The target is a probable glutaredoxin from Megamimivirinae: MSYYMSPIVQKITGADPGTFVLFYVPECPYCQRALSTLRERNLPFKGYNINNISGNMPRLLQVLTTYSNLTGFNPYHTTKPIIFINGKFIGGMDDLAKYLDVQFTQ

The starting binder is a nanobody (VHH): QLQLVESGGGLVQAGGSMRLSCAASGFTFVDSFGWHRQAPGKQRELVAKILIGLTTYDDSVKGRFTISRDNTKNTVYLQMNSLKVEDTAVYYCAAREYSGGTTSQYWGQGTQVTVSS

Predicted structure:
Amino acid sequence: MSYYMSPIVQKITGADPGTFVLFYVPECPYCQRALSTLRERNLPFKGYNINNISGNMPRLLQVLTTYSNLTGFNPYHTTKPIIFINGKFIGGMDDLAKYLDVQFTQ
Amino acid sequence: QLQLVESGGGLVQAGGSMRLSCAASGFTFVDSFGWHRQAPGKQRELVAKILIGLTTYDDSVKGRFTISRDNTKNTVYLQMNSLKVEDTAVYYCAAREYSGGTTSQYWGQGTQVTVSS
């Protein structure tokens, strides 16, 4: 609430330019595909396991919704993974693919 | 305000080299840069694109042109080697910025490249 910014938001906005930030769970197939996509294309990223976040998915969504004006997080996005680039919300795996396609091929 | 300014164009002999630059001002981070070209009487076509560090080239320029970027200067470059008369065109810098689920594209004014035989 104060001037203190959530450690979750700091991970998003504090990443080096051009580095993806991805919140995931290891057993999720879409999360596995997103991680594989980033690795195979040699794109820099920081992955954070949601199970290691205090309060897990509910807390993560609460914080992201609270700071949605800063990152563009869509509060209706309640699935995994949750991906950002340059402090801005991309979405999940399908949205990552779309982002790469629009930016890369078009 | 957002602005893209190309430089480095001009007249060059076939077989020669030329380096184009495009400086982006007013952007927080440009997700991808592209170089496009338009020859007289033709449609504008993509020449090269760079997303972060991923590059794509039109087949006609592969092995001769290299796109690169300097994120600290928010600038993209196109190194053009072994130039051919067919490379004569106005070269346009394009920048794409992603925010809020939308990608916006911005264009520079273009710089003329003329390759003489």
């Amino acid at each position: 609430m104060s001037y203190y910014m959530s450690p979750i938001v700091q991970k998003i906005t504090g990443a080096d330019p051009g580095t993806f930030v991805l919140f995931y769970v290891p057993e999720c197939p879409y999360c596995q595909r997103a991680l594989s996509t980033l690795r195979e294309r040699n794109l820099p990223f920081k992955g954070y396991n949601i199970n290691n976040i205090s309060g897990n998915m509910p807390r993560l969504l609460q914080v992201l919704t609270t700071y949605s004006n800063l990152t563009g997080f869509n509060p209706y996005h309640t699935t995994k993974p949750i991906i950002f680039i340059n402090g801005k919300f991309i979405g999940g795996m399908d949205d990552l693919a779309k982002y790469l396609d629009v930016q890369f091929t078009q | 305000q957002l602005q893209l300014v190309e430089s480095g164009g001009g007249l060059v002999q076939a077989g020669g080299s030329m380096r184009l630059s495009c400086a982006a001002s007013g952007f927080t981070f440009v997700d991808s840069f592209g170089w496009h070209r338009q020859a007289p009487g033709k449609q504008r076509e993509l020449v090269a694109k760079i997303l972060i560090g991923l590059t794509t080239y039109d087949d006609s320029v592969k092995g001769r042109f290299t796109i690169s970027r300097d994120n600290t200067k928010n600038t993209v470059y196109l190194q053009m080697n072994s130039l051919k008369v067919e490379d004569t065109a106005v070269y346009y810098c394009a920048a794409r910025e992603y925010s809020g689920g939308t990608t916006s594209q911005y264009w520079g004014q273009g710089t003329q490249v003329t390759v003489s035989s």

The site combines the target's C-terminal segment, Tyr99 to Gln106, with a neighbouring surface that includes Pro17, Gly18, Phe20, Arg41 and the stretch from Asn86 to Ile90. In the binder's CDR1, Phe29 rests on target Pro17, Gly18 and Asn86, and Asp31 hydrogen-bonds to target Tyr99. CDR2 supplies Lys49 and the nonpolar Leu51, Ile52 and Leu54, while CDR3 contributes Arg96, Tyr98 and Thr103. Residues are numbered sequentially along each chain, not by an antibody scheme. All structures and changes in binding described here come from computation, not measurement. Each variant is built on and compared with the best design so far, called the reference.

The complex formed by the target and the binder bearing Arg96→Glu is likely about as tight as that of the starting reference. Binder Arg96 hydrogen-bonds to the backbone of target Val102 and Gln106, whereas glutamate makes no lasting contact. Binder Lys49 and Thr103 also give up hydrogen bonds. These polar links to the target's tail therefore seem to add little net stability here. The edit is not kept.

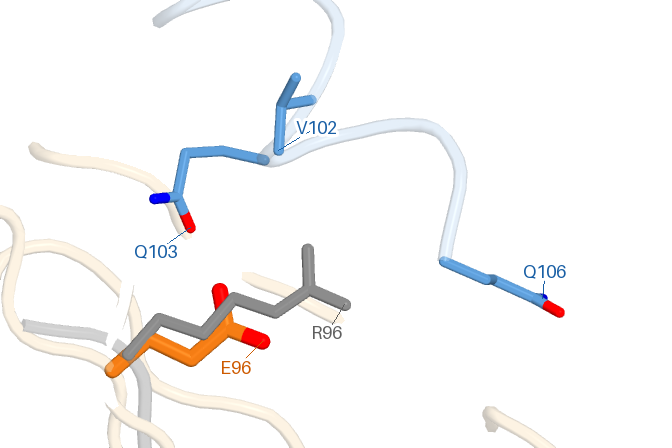
Arg96→Glu is shown with the old side chain in gray, the new one in orange, and target Val102, Gln103 and Gln106 in blue. Only one of the repeated predictions is pictured each time, with dashes for its possible hydrogen bonds; the text counts only contacts that most of the models share.

The predicted binding outcome for Gly53→Val, relative to the reference, is a gain. This CDR2 glycine has no persistent contact, and valine only grazes target Asn42 and Pro44. Elsewhere, binder Ile52 reaches target Pro44 and binder Arg96 adds hydrogen bonds to the tail's backbone, although binder Leu51 leaves target Tyr99 and Leu100. The benefit may come from a reseated, less flexible loop more than from valine's own contacts. This variant becomes the reference.

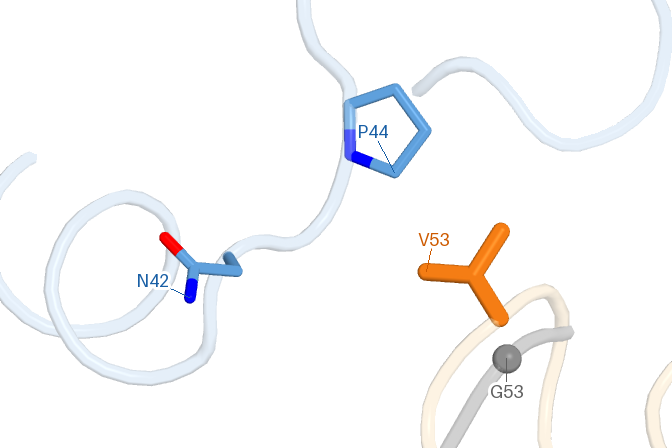
Gly53→Val is shown beside target Asn42 and Pro44.

Following Ile52→Trp/Arg96→Glu, the complex is predicted to be less stable. In CDR2, tryptophan trades isoleucine's contacts with target Phe20 and Pro44 for Pro17, Ile85, Asn86 and a hydrogen bond to Tyr99. Binder Glu96 only brushes target Gln103, and binder Tyr98 loses its bond to the backbone of target Phe89. The bulky indole is a plausible cause, since glutamate alone is tolerated in the starting design, but the background now differs. Neither edit is kept.

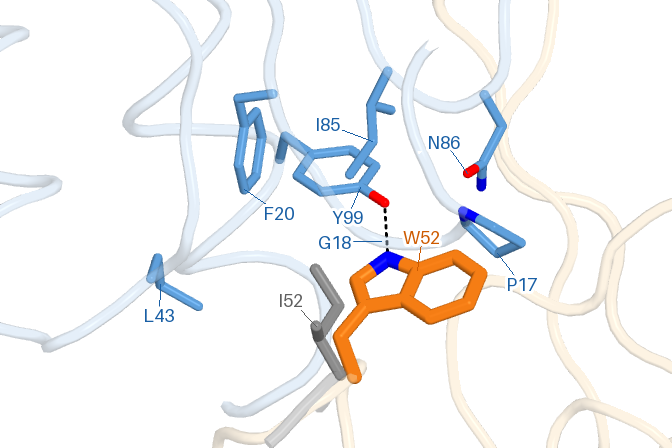
Ile52→Trp is shown among target Pro17, Gly18, Phe20, Leu43, Ile85, Asn86 and Tyr99.

Following Asp31→Gln/Arg96→Gln, the binder is expected to bind much more weakly. In the reference, binder Asp31 hydrogen-bonds to target Tyr99, and binder Arg96 bonds along the tail. The variant cannot be placed reliably on the target, so its contacts are unknown. Losing a short, charged acceptor for the tyrosine hydroxyl may matter, but the two edits cannot be separated, and both are dropped.

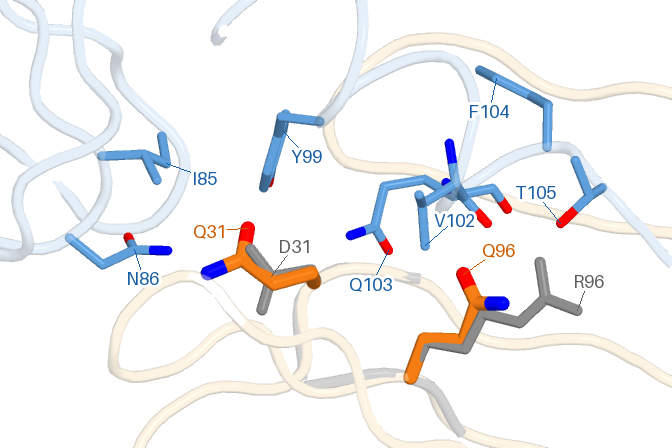
Asp31→Gln/Arg96→Gln is laid onto the reference pose, near target Ile85, Asn86, Tyr99 and Val102 to Thr105.

With Arg96→Asn/Tyr98→Thr, the binder is predicted to grip the target far worse. Both CDR3 side chains become shorter, and no dependable model of the complex results. In the reference, binder Tyr98 lies against target Ile90 and Tyr99 and hydrogen-bonds to the Phe89 backbone. Threonine probably cannot span that distance, though the asparagine may share the blame. The reference stands.

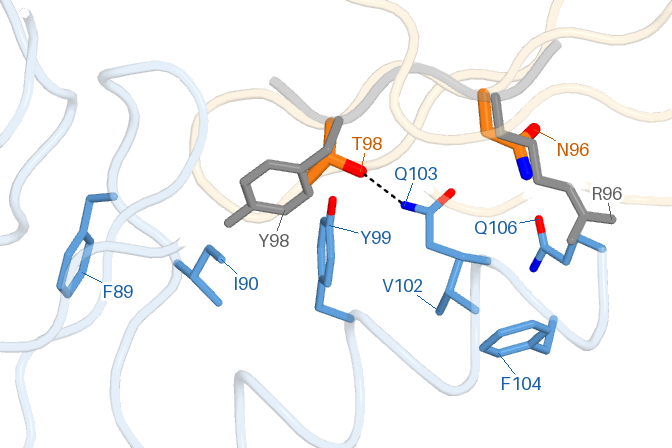
Arg96→Asn/Tyr98→Thr is shown with target Phe89, Ile90, Tyr99, Val102 to Phe104, and Gln106.

Leu51→Met on the binder sends computed binding sharply down from the reference. This CDR2 leucine sits against target Gln103 and Phe104, while the methionine variant has no trustworthy placement, so contacts cannot explain the loss. Both residues are nonpolar, which suggests that leucine's compact, branched shape matters. Leucine is retained.

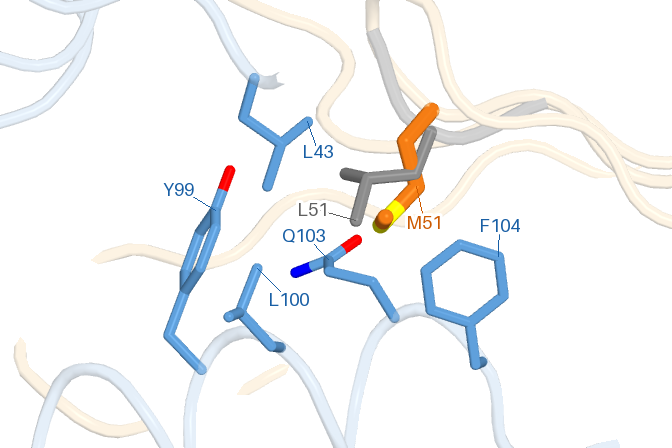
Leu51→Met is laid onto the reference pose, with target Leu43, Tyr99, Leu100, Gln103 and Phe104.

The complex formed with the binder bearing Val53→Thr/Arg96→Leu is likely far tighter than with the reference. Binder Thr53, much like valine, only skims target Asn42, Leu43 and Pro44. Binder Leu96 replaces arginine's hydrogen bonds with nonpolar packing against target Val102 and Phe104. Binder Ser32 and framework His36 also meet that phenylalanine, and binder Lys49 moves its backbone partner from target Gln103 to Val102. Burying the tail's hydrophobic side chains appears more useful than bonding to groups that water can also satisfy, although neither edit is tested alone. Both enter the new reference.

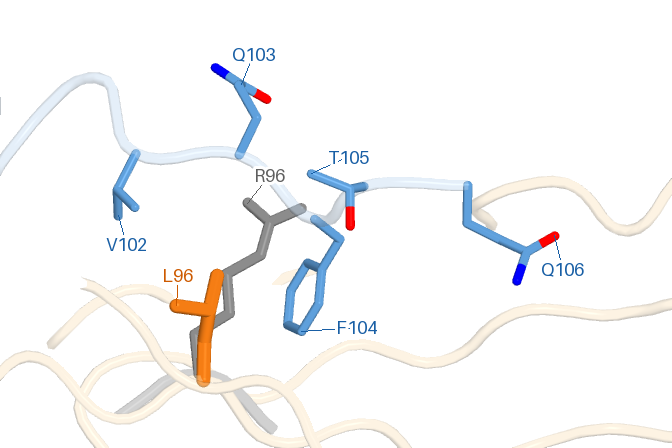
Arg96→Leu is shown against target Val102 to Gln106.

For Phe33→Trp, the predicted binding outcome against the reference is a wash. Either ring at this CDR1 position makes only glancing contact with target Phe104, so the larger one apparently buries little more of the target. Binder Lys49 loses a hydrogen bond to target Gln103 without evident cost. Phenylalanine stays.

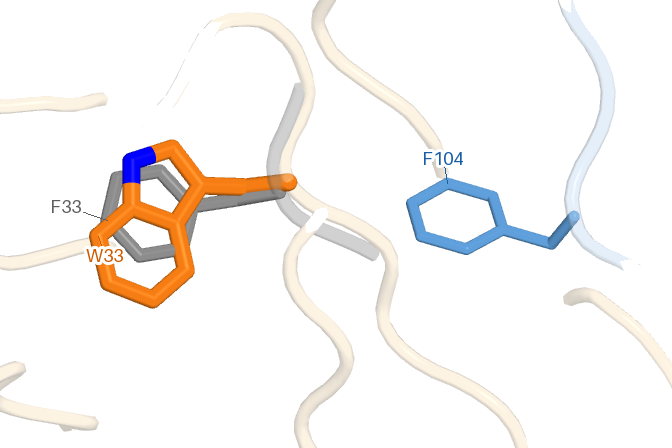
Phe33→Trp is shown next to target Phe104.

Following Ser32→Ile/Leu54→Val, the modelled complex is less stable. Binder Ile32 keeps serine's contact with target Phe104 and adds Val102, while the shorter binder Val54 holds target Leu43 but no longer reaches Arg41. Binder Thr53 gains a bond to the backbone of target Asn42. However, binder Lys49 loses its links to target Val102 and Phe104, and binder Leu51 also leaves that valine. Crowding near the tail or thinner packing at position 54 could be responsible. Both edits are discarded.

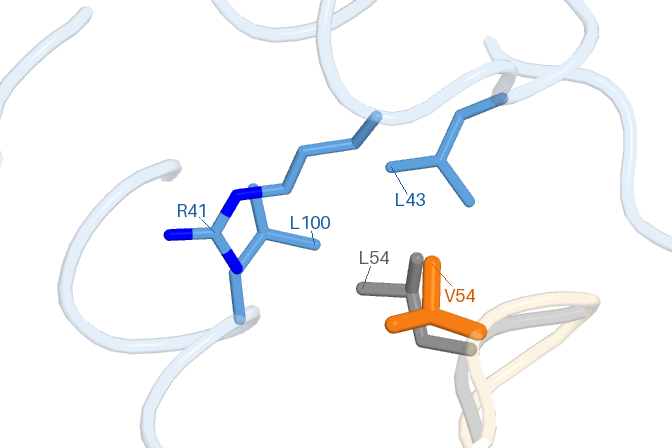
Leu54→Val is shown with target Arg41, Leu43 and Leu100.

After Leu96→Tyr, the binder is expected to bind the target far more weakly. Leucine's packing against target Val102 and Phe104 disappears, and tyrosine merely grazes target Thr105 and Gln106. Binder Ser32 and His36 also lose target Phe104. The large ring with its polar hydroxyl seems not to fit the cluster around that phenylalanine, and this single edit points to position 96 as important. Leucine remains.

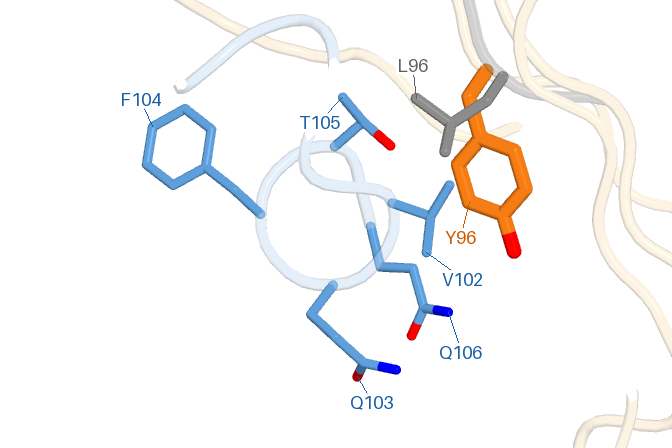
Leu96→Tyr is shown alongside target Val102 to Gln106.

With Ser32→Val, the binder's predicted grip is about the same. Valine touches target Phe104 just as serine does, while binder Leu51 and Ile52 lose contact with target Val102 and Tyr99, respectively. The serine hydroxyl thus appears dispensable, but a small nonpolar replacement brings no net advantage. The edit is not carried forward.

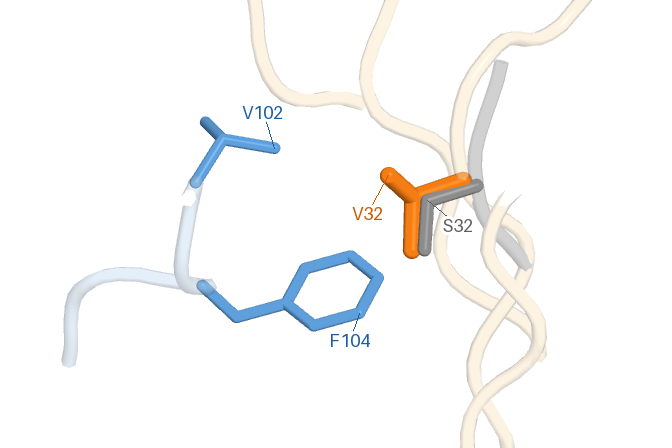
Ser32→Val is shown near target Val102 and Phe104.

Leu96→Phe/Tyr98→Glu on the binder leaves computed binding far below that of the reference. Binder Phe96 still meets target Val102 and Phe104, although binder Ser32 loses the latter. Binder Glu98 keeps contact with target Tyr99 but not Ile90. Replacing an aromatic ring with a carboxylate on this largely nonpolar patch is probably costly, though a penalty from the larger residue at 96 cannot be excluded. The reference is unchanged.

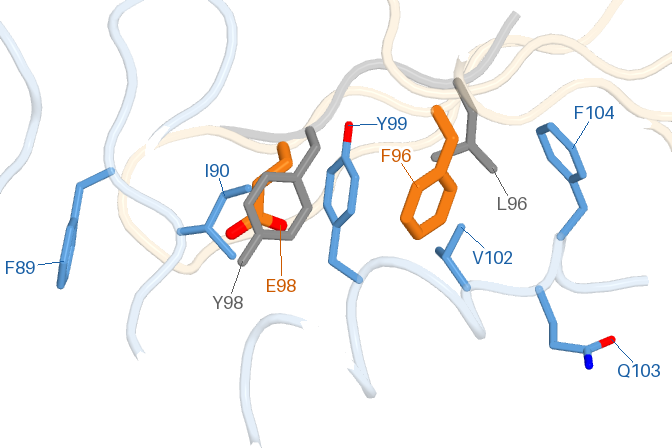
Leu96→Phe/Tyr98→Glu is shown with target Phe89, Ile90, Tyr99 and Val102 to Phe104.

The complex with the binder bearing Ser99→Tyr is likely no different in strength from the reference. This CDR3 serine has no regular partner, whereas tyrosine lies against target Lys88, and binder Tyr98 additionally reaches target Val102. The new contacts may be too exposed to contribute much. Serine is kept.

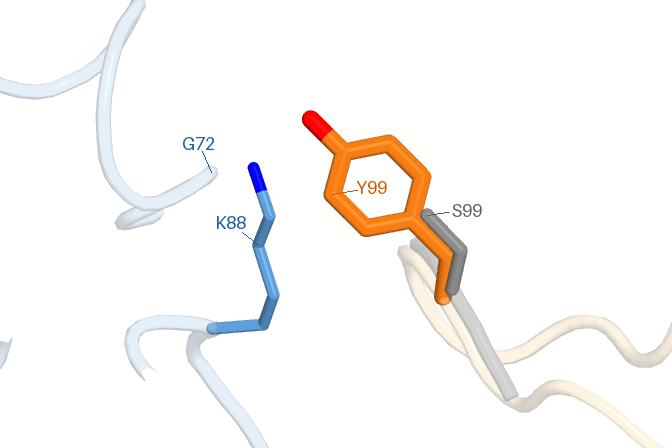
Ser99→Tyr is shown with target Gly72 and Lys88.

The predicted outcome for Ile52→Pro, compared with the reference, is a large loss of binding. Binder Ile52 nestles among target Gly18, Phe20, Leu43, Ile85 and Tyr99, and the proline variant yields no credible bound arrangement. Proline would fill less of this hydrophobic hollow, and its constrained backbone could also distort CDR2. Isoleucine stays.

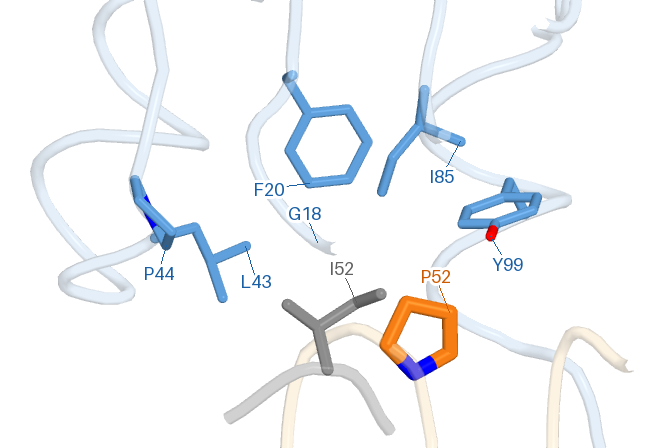
Ile52→Pro is laid onto the reference pose, among target Gly18, Phe20, Leu43, Pro44, Ile85 and Tyr99.

Following Ser99→Glu, the complex is predicted to be about equally stable. Glutamate forms a salt bridge with target Lys88, where serine makes no sustained contact. Surface ion pairs often only repay the cost of shedding water and fixing two flexible side chains, which may be the case here. The edit is not adopted.

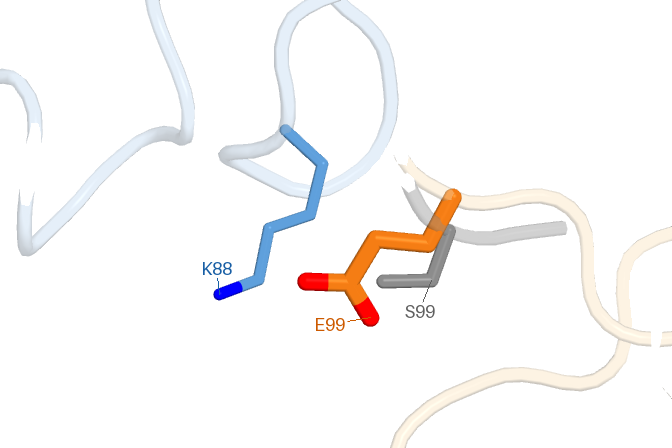
Ser99→Glu is shown beside target Lys88.

Following Thr103→Trp, the binder is expected to bind the target more strongly. This CDR3 threonine touches only target Val102, while tryptophan covers both Val102 and Tyr99. Binder His36 gains a hydrogen bond to target Gln106, and binder Thr53 and Ser99 settle against target Pro44 and Lys88, respectively. The broad indole plausibly extends the buried surface where the target's helix gives way to its tail. This variant becomes the reference.

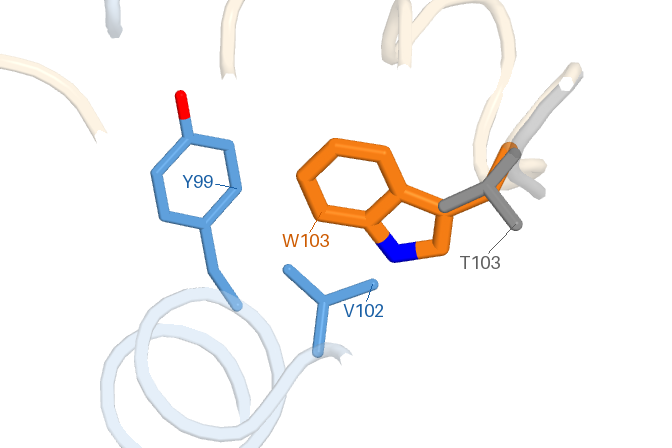
Thr103→Trp is shown with target Tyr99 and Val102.

The best design overall carries Gly53→Thr/Arg96→Leu/Thr103→Trp relative to the start. It is predicted to bind far better than the starting nanobody, and its interface is modelled with confidence. Its sequence is: QLQLVESGGGLVQAGGSMRLSCAASGFTFVDSFGWHRQAPGKQRELVAKILITLTTYDDSVKGRFTISRDNTKNTVYLQMNSLKVEDTAVYYCAALEYSGGTWSQYWGQGTQVTVSS

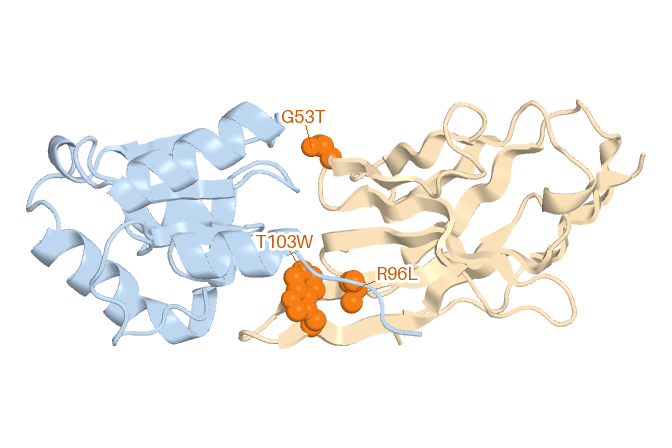
The whole final complex is shown with the target in pale blue, the binder in pale orange, and side chains that differ from the start as orange spheres.

Taken together, the predictions favor a binder that covers target Tyr99, Val102 and Phe104 with well-fitted nonpolar side chains. Leucine suits binder position 96, where it joins Ser32, His36, Lys49, Ala94 and Gln105 around target Phe104, and tryptophan suits position 103. In CDR2, the favored residues are the branched aliphatic Leu51 and Ile52, with a small β-branched residue in place of glycine at 53. Binder Asp31, Leu54 and the aromatic Tyr98 also appear worth keeping, although the evidence for each comes from paired edits. Binder Phe29 and Lys49 contact the target in both the starting and final models but are untested.

The predictions argue against methionine at binder position 51, proline and possibly tryptophan at 52, tyrosine at 96, and probably short or acidic residues at 98. They show no benefit from valine at 32, a larger ring at 33, or an aromatic or acidic partner for target Lys88 at position 99. On this surface, a close hydrophobic fit is expected to count for more than additional hydrogen bonds or charge pairs.